The target is an archaeal protein annotated as a hydrogenase: MCIAAPAKIVEINDNIATCDFGGVKQEAKLDLVEADIGSYVLIHSGYAIEVLTEEAAKESLNAWNELLEELENE

The starting binder is a 122-residue nanobody: EVQLVESGGGLVQPGRSLTLSCAASGFTVSRSEMGWYRQAPGKQRELVALIFRDLRAYADSVKGRFTISRDNAKNSIYLQMNSLRPEDTALYYCAKIKKVDIYDASAEADYWGQGTQVTVSS

Structure prediction before any mutation:
């Protein structure tokens, strides 16, 4: 299953965001959303597909890390 | 028992390439979030690349030059390092990432390899 990654926008250049995920960066196209530097987004297939509130970003990150823990126990 | 064994380091001239390998045992790499870290003399260890499923992410200092990949059949990850520079000189570690934080831009690993030395010098 595809999992959308929560990330924080740290730079925008020509509608392409550079997004932080744990100290490393991935790019996301902003064609589908309106977001600014400092916004939290879900990234899927190289696109920011949703802009998250800070509360939703915390929930998404918790779910991501919970998934990692669940996979670790297999 | 979890084990991570890095290989492929060496002494190379600037502008050359190296491929680092990491063979994992005791867990399934394809189900894990994995990373390559490096530590240069006198510096803190830094995450340089991360892989989880189809997600790949890179530190700014290596973007466009390094490529992380995975071979599920060999339970291994790799780091292809192109256009090497003297500042890439470091001990490179394979790691299994336990937790990511996007608020303080950090990733925590719970298992590490012994490291493989990469030296880029004339």
């Amino acid at each position: 299953m595809c999992i959308a990654a929560p990330a924080k926008i740290v730079e925008i250049n020509d509608n392409i965001a550079t997004c932080d995920f744990g100290g490393v960066k991935q790019e996301a196209k902003l064609d589908l959303v309106e977001a600014d530097i400092g916004s939290y987004v879900l990234i899927h297939s190289g696109y920011a597909i949703e802009v998250l509130t800070e509360e939703a970003a915390k929930e998404s990150l918790n779910a991501w890390n919970e998934l990692l823990e669940e996979l670790e126990n297999e | 028992e979890v084990q991570l064994v890095e290989s492929g380091g060496g002494l190379v001239q600037p502008g050359r390439s190296l491929t680092l390998s990491c063979a994992a045992s005791g867990f399934t790499v394809s189900r894990s979030e994995m990373g390559w870290y490096r530590q240069a003399p006198g510096k803190q260890r830094e995450l340089v690349a991360l892989i989880f499923r189809d997600l790949r992410a890179y530190a700014d200092s290596v973007k466009g030059r390094f490529t992380i990949s995975r071979d599920n059949a060999k339970n291994s990850i790799y780091l292809q390092m192109n256009s090497l520079r003297p500042e890439d000189t470091a001990l490179y570690y394979c790691a299994k990432i336990k937790k990511v934080d996007i608020y303080d831009a950090s990733a925590e690993a719970d298992y590490w390899g012994q490291g493989t030395q990469v030296t880029v010098s004339s």

The site on the target combines strands and loops around Phe21, Val24 and Tyr40 with a helical surface bearing Leu61, Trp64, Leu68 and Leu71. Numbering is sequential along each chain, not by an antibody scheme. All structures, and all gains, losses and ties, are computed rather than measured. Each mutant is compared with the parent sequence, the best design so far.

## Mutant 1

Q: Binder Ala105, in CDR3, shares a backbone hydrogen bond with target Gly23. A105Y: keep or toss, binding-wise?

A: Toss; predicted binding worsens sharply. No reliable pose emerges, perhaps because a large ring fits poorly where the two backbones meet.

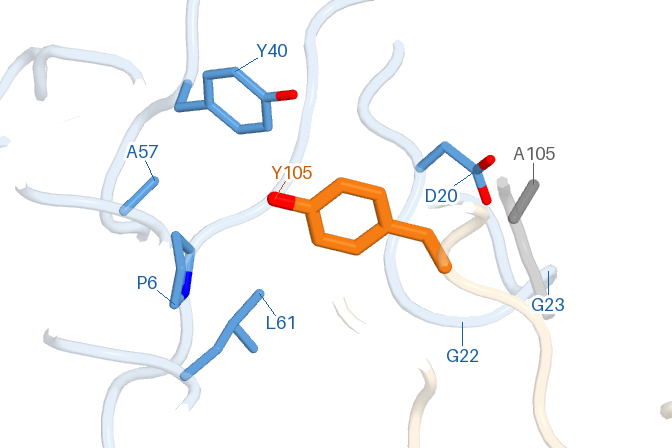
A105Y near target Asp20 and Gly23, with the old side chain gray, the new one orange and target residues blue. Throughout, dashed lines are the polar contacts of just the one model drawn; a bond that most other predictions lack is treated as absent in the text.

## Mutant 2

Q: Binder Arg53 (CDR2) hydrogen-bonds to the backbone of target Met1, while Ile102 (CDR3) nestles among target Pro6, Ala7, Phe21, Tyr40 and Leu61. Can you predict how R53M/I102Y affects complex formation?

A: It is predicted to be strongly disfavoured, leaving the pose uncertain. Tyrosine may overfill isoleucine's niche, though neither substitution is tested alone.

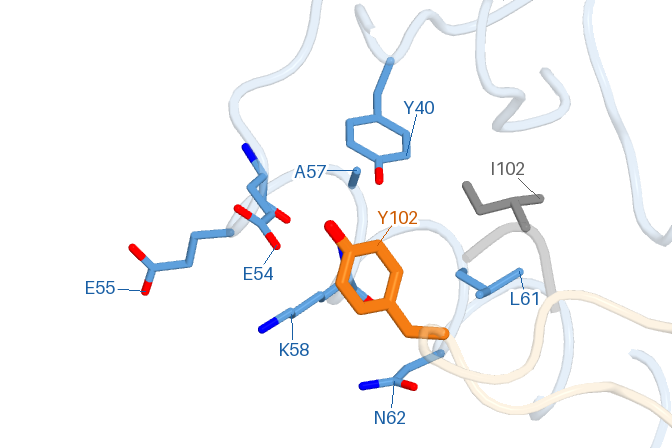
I102Y overlaid on the parent pose, near target Tyr40, Lys58 and Leu61.

## Mutant 3

Q: Binder Glu33 (CDR1) hydrogen-bonds to target Trp64 and touches Leu68. Binder Ala57 (CDR2) meets target Val24, and Lys96 (CDR3) forms a salt bridge with target Glu72. Which direction does affinity move with E33M/A57Y/K96R?

A: Downward, in the prediction. Tyrosine may crowd the target strand, but with three substitutions and no trustworthy pose, the cause is unclear.

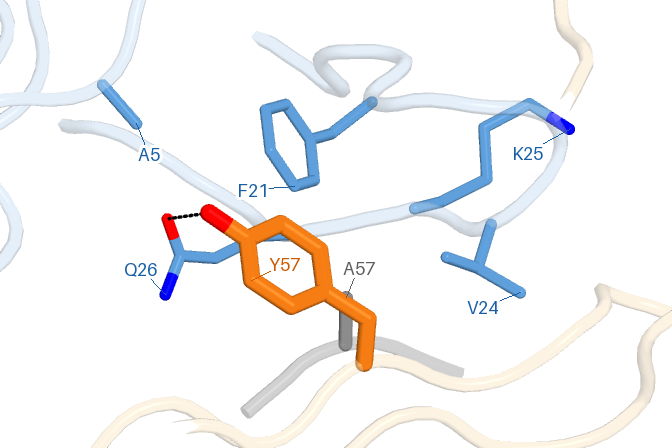
A57Y near target Val24, Lys25 and Gln26.

## Mutant 4

Q: Binder Ala105 bonds backbone to backbone with target Gly23. What's A105V likely to do to binding?

A: Likely diminish it greatly, by computation. The complex cannot be placed reliably; valine's branching next to the backbone may be awkward here.

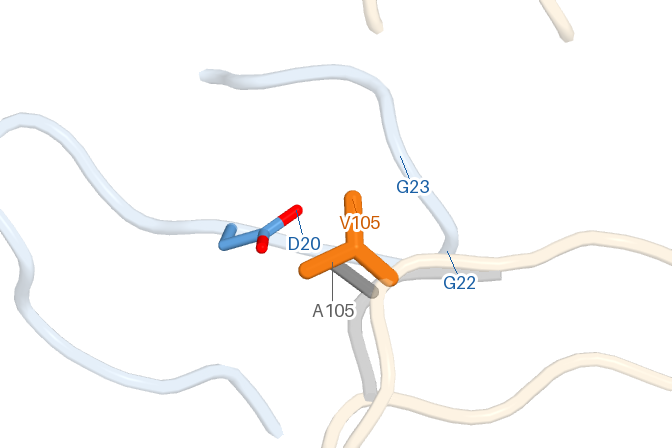
A105V beside target Asp20, Gly22 and Gly23.

## Mutant 5

Q: Binder Glu33 hydrogen-bonds to target Trp64 and rests against Leu68. If you tried E33L, what outcome for binding would you anticipate?

A: A predicted improvement, and E33L enters the parent sequence. Leucine packs against both residues, probably suiting this nonpolar patch better than a carboxylate. The gain comes despite losing contacts from binder Arg31 (a salt bridge to target Glu74), Leu55 (to target Trp64) and Ala107 (a backbone bond to target Gly22).

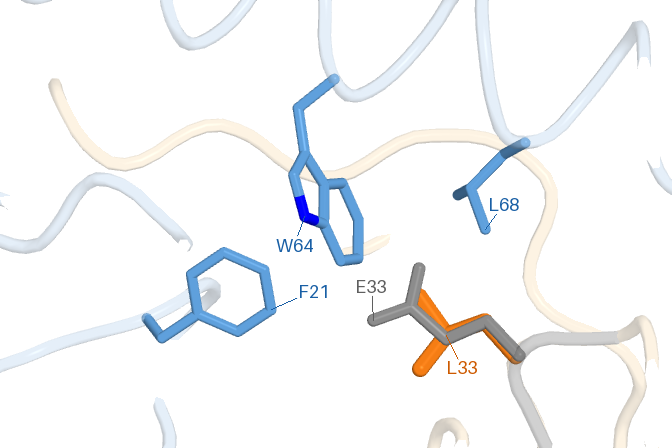
E33L with target Phe21, Trp64 and Leu68.

## Mutant 6

Q: Binder Tyr103 (CDR3) lies against target Tyr40, Glu54, Lys58 and Leu61, hydrogen-bonding to the helix backbone. Binder Arg56 (CDR2) grazes target Gln26, and Ser106 (CDR3) target Gly22 and Gly23. R56S/Y103N/S106D: keep or toss?

A: Toss; modelled binding worsens. Asn103 only skims the target, while positions 56 and 106 stay peripheral. Losing the ring is the likeliest cause, though it is not isolated.

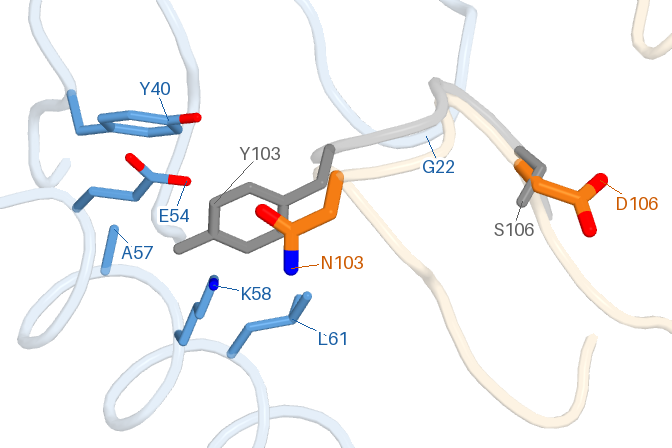
Y103N/S106D near target Gly22, Tyr40, Lys58 and Leu61.

## Mutant 7

Q: Binder Ser106 lightly brushes target Gly22 and Gly23. What do you predict for complex formation with S106K?

A: It is predicted to be about the same, and the parent sequence keeps serine. Packing appears elsewhere, with target Ile3 and Trp64, but lysine itself hardly engages, suggesting a tolerant edge position.

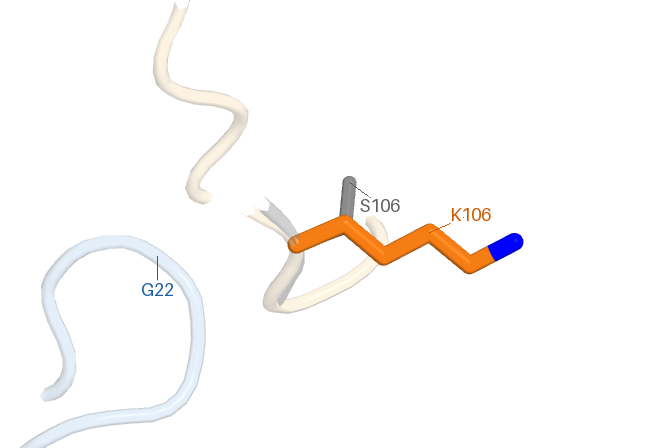
S106K beside target Gly22.

## Mutant 8

Q: Binder Arg31 (CDR1) contacts target Glu74, while binder Tyr58 (CDR2) and Ala105 make backbone bonds to target Lys25 and Gly23, respectively. Which way does affinity move with R31V/Y58A/A105H?

A: Downward, as computed. Val31 grazes target Leu71, Ala58 retains the backbone bond, and His105 trades target Gly23 for packing and a hydrogen bond with Asp20. These contacts do not single out a cause.

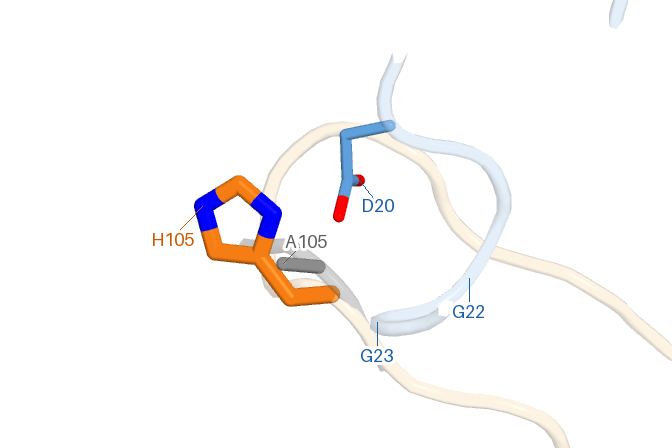
A105H with target Asp20, Gly22 and Gly23.

## Mutant 9

Q: In CDR2, binder Leu50 covers target Phe21 and Val24, and binder Arg53 leans on target Met1. What's L50S/R53Y likely to do to binding?

A: Likely diminish it severely, and the prediction offers no dependable pose. Small, polar serine probably leaves the hydrophobic patch uncovered, although R53Y may contribute.

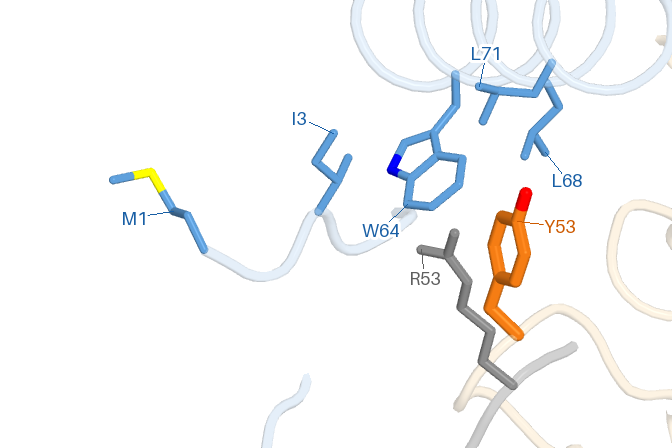
R53Y near target Met1, Ile3 and Leu71.

## Mutant 10

Q: Binder Leu50 sits against target Phe21 and Val24. If you tried L50G alone, what would you anticipate?

A: A steep decline in predicted binding, with no convincing pose. Glycine removes the side chain and loosens the backbone, which supports the idea that leucine anchors this patch.

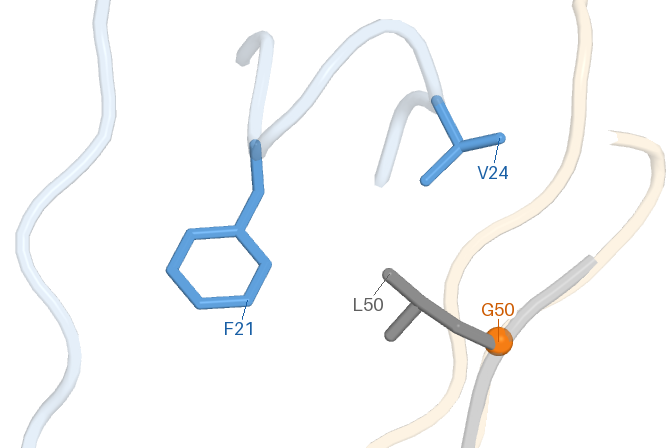
L50G overlaid on the parent pose, with target Phe21 and Val24.

## Mutant 11

Q: Binder Lys99, in CDR3, just reaches target Asn65. K99F: keep or toss, binding-wise?

A: Toss; computed binding is far worse and the pose is uncertain. Lysine's marginal contact does not explain this; the loop's shape may change.

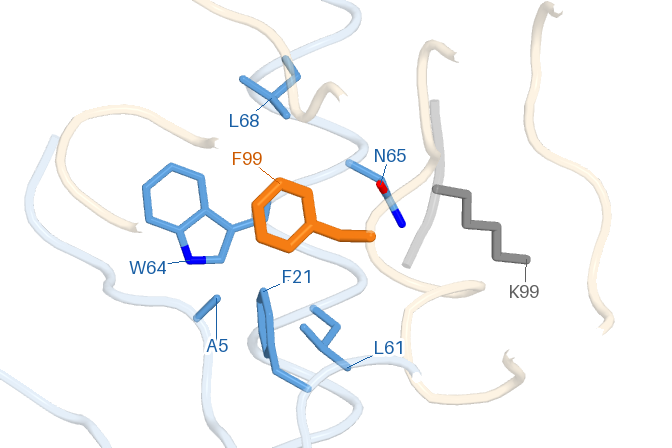
K99F near target Trp64, Asn65 and Leu68.

## Mutant 12

Q: Binder Leu33 contacts target Trp64 and Leu68, binder Leu55 (CDR2) meets target Phe21 and Gln26, and binder Ser106 skims target Gly22 and Gly23. Can you predict how L33K/L55P/S106N affects complex formation?

A: It is predicted to be heavily disfavoured, with no credible arrangement. A charge on the nonpolar helix face or a proline distorting CDR2 could each be responsible.

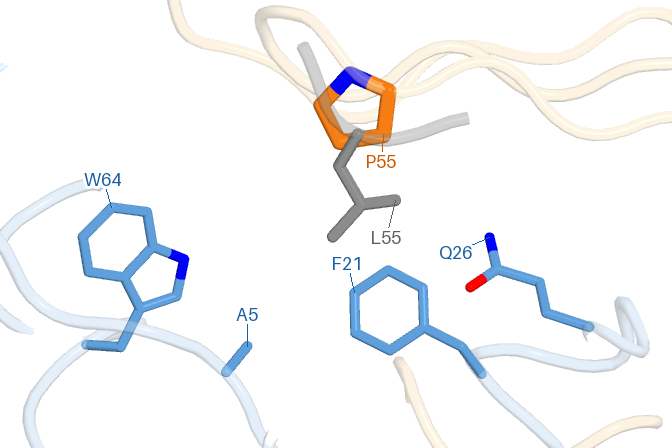
L55P near target Phe21, Gln26 and Trp64.

## Mutant 13

Q: In the binder, Arg31 touches target Glu74, Arg56 grazes target Gln26, and Ala105 bonds to the backbone of target Gly23. Which direction does affinity move with R31N/R56T/A105S?

A: Upward, by prediction, and all three join the parent sequence. Ser105 hydrogen-bonds to target Asp20 in place of Gly23, while Asn31 and Thr56 only brush target Leu71 and Gln26. A compact hydroxyl donor beside a carboxylate plausibly helps, but its share is not isolated.

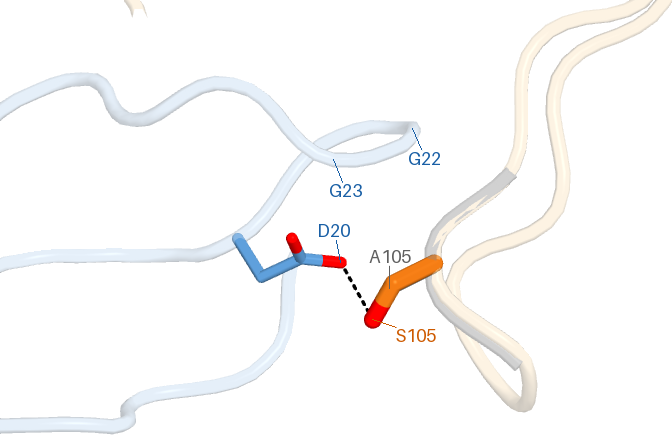
A105S beside target Asp20, Gly22 and Gly23.

## Mutant 14

Q: Binder Ala57 rests against target Val24 and Lys25. What's A57V likely to do to binding?

A: Likely diminish it greatly, according to the model, which finds no reliable pose. Space beside this strand seems limited, consistent with the earlier mutant containing A57Y.

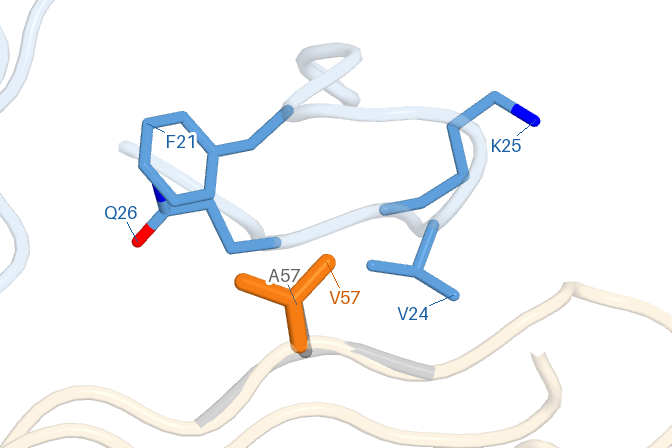
A57V overlaid on the parent pose, near target Val24 and Lys25.

## Mutant 15

Q: In CDR3, binder Val100 touches target Phe21 and bonds through its backbone to target Asn65; binder Asp101 grazes target Gly22 and Leu61. If you tried V100W/D101H, what would you anticipate?

A: A large decline in predicted binding. Trp100 adds contacts with target Gly22 and Val24, and His101 stays marginal. However, binder Ala57, Ile102 and Tyr103 each lose some packing, so the bulky indole may displace its neighbours. An effect of D101H cannot be excluded.

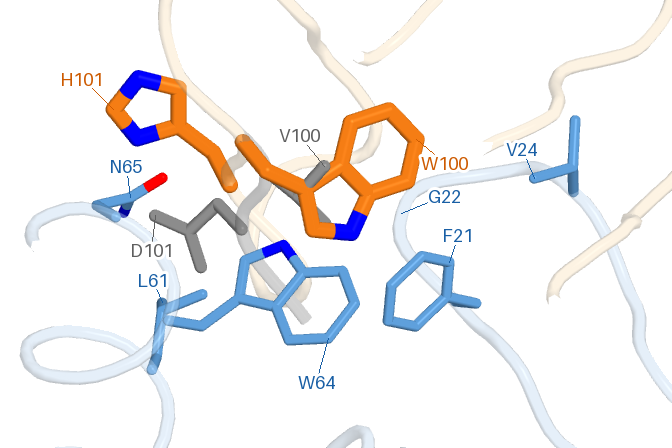
V100W/D101H with target Phe21, Gly22, Val24 and Asn65.

## Mutant 16

Q: Binder Arg53 contacts target Met1, and Lys98 (CDR3) skims target Asn65, Leu68 and Glu72. R53L/K98V: keep or toss?

A: Toss; predicted binding worsens. Leu53 packs against target Met1 and Ile3, and Val98 remains peripheral, so contacts do not explain the drop. Removing positive charge near the target's acidic helix end might.

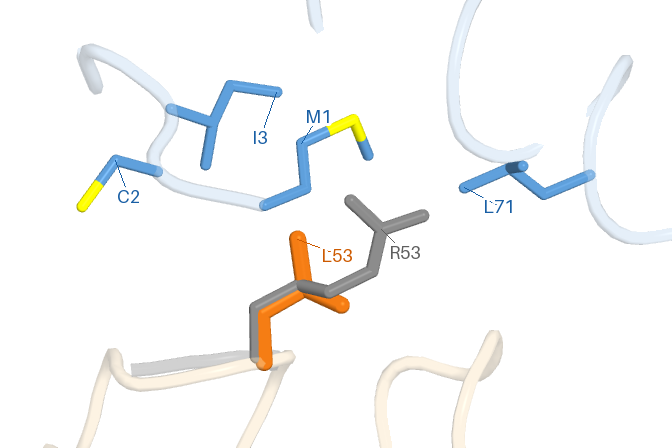
R53L near target Met1, Ile3 and Leu71.

## Mutant 17

Q: Binder Tyr103 packs among target Tyr40, Glu54, Lys58 and Leu61, bonding to the Glu54 and Lys58 backbones; binder Asp104 has no lasting target contact. What do you predict for complex formation with Y103F/D104E?

A: It is predicted to be favoured, and both substitutions are kept. Phe103 loses the hydrogen bonds but lies against target Tyr40, Ala57, Lys58 and Leu61, while Glu104 stays unengaged. The ring appears to matter more than its hydroxyl, though either substitution could supply the gain.

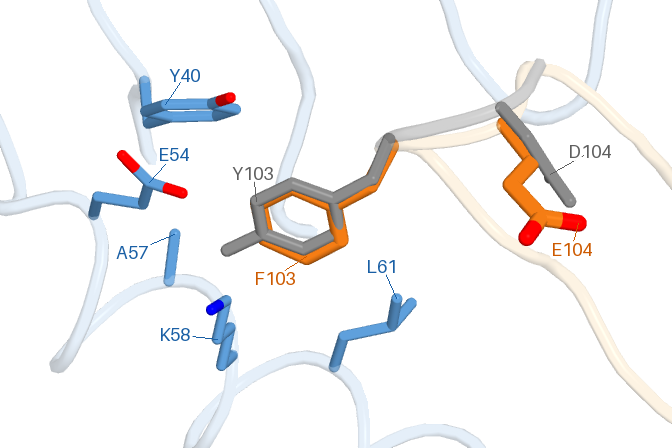
Y103F/D104E with target Tyr40, Ala57, Lys58 and Leu61.

## The resulting design

The best design overall carries R31N/E33L/R56T/Y103F/D104E/A105S, has a confidently modelled interface and is predicted to bind far better than the start: EVQLVESGGGLVQPGRSLTLSCAASGFTVSNSLMGWYRQAPGKQRELVALIFRDLTAYADSVKGRFTISRDNAKNSIYLQMNSLRPEDTALYYCAKIKKVDIFESSAEADYWGQGTQVTVSS

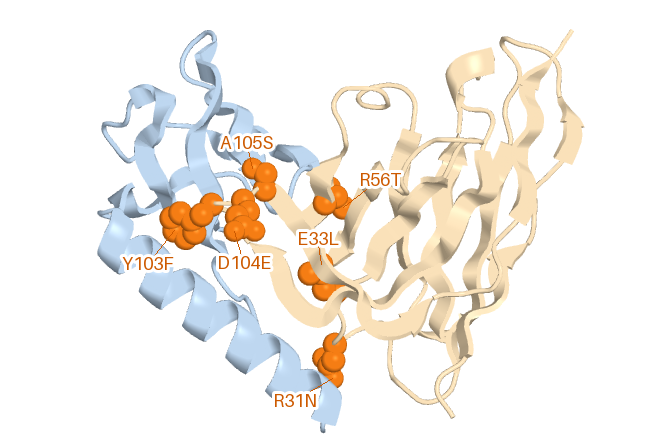
The whole final complex, with the target pale blue, the binder pale orange and side chains that differ from the start as orange spheres.

## What this target wants

The predictions favour a hydrophobic core. Binder Leu47, Leu50, Leu55 and Val100 cover the target's Phe21–Val24 patch, and binder Leu33 and Phe52 meet the helix around target Leu68. Binder Ile102 and an aromatic ring at 103 pack against target Tyr40 and Leu61.

Polar contacts surround this core. Binder Asp60, Lys63 and Lys96 form salt bridges with target Lys25, Glu27 and Glu72, respectively. Binder Arg53 and Tyr58 bond to the target backbone, and a small serine at 105 reaches target Asp20.

In the binder, the predictions argue against enlarging Ala57, placing bulky or branched residues at 105, stripping Leu50 or putting phenylalanine at 99. Large aromatics at 100 and 102 also look unfavourable, though that evidence comes only from combined substitutions.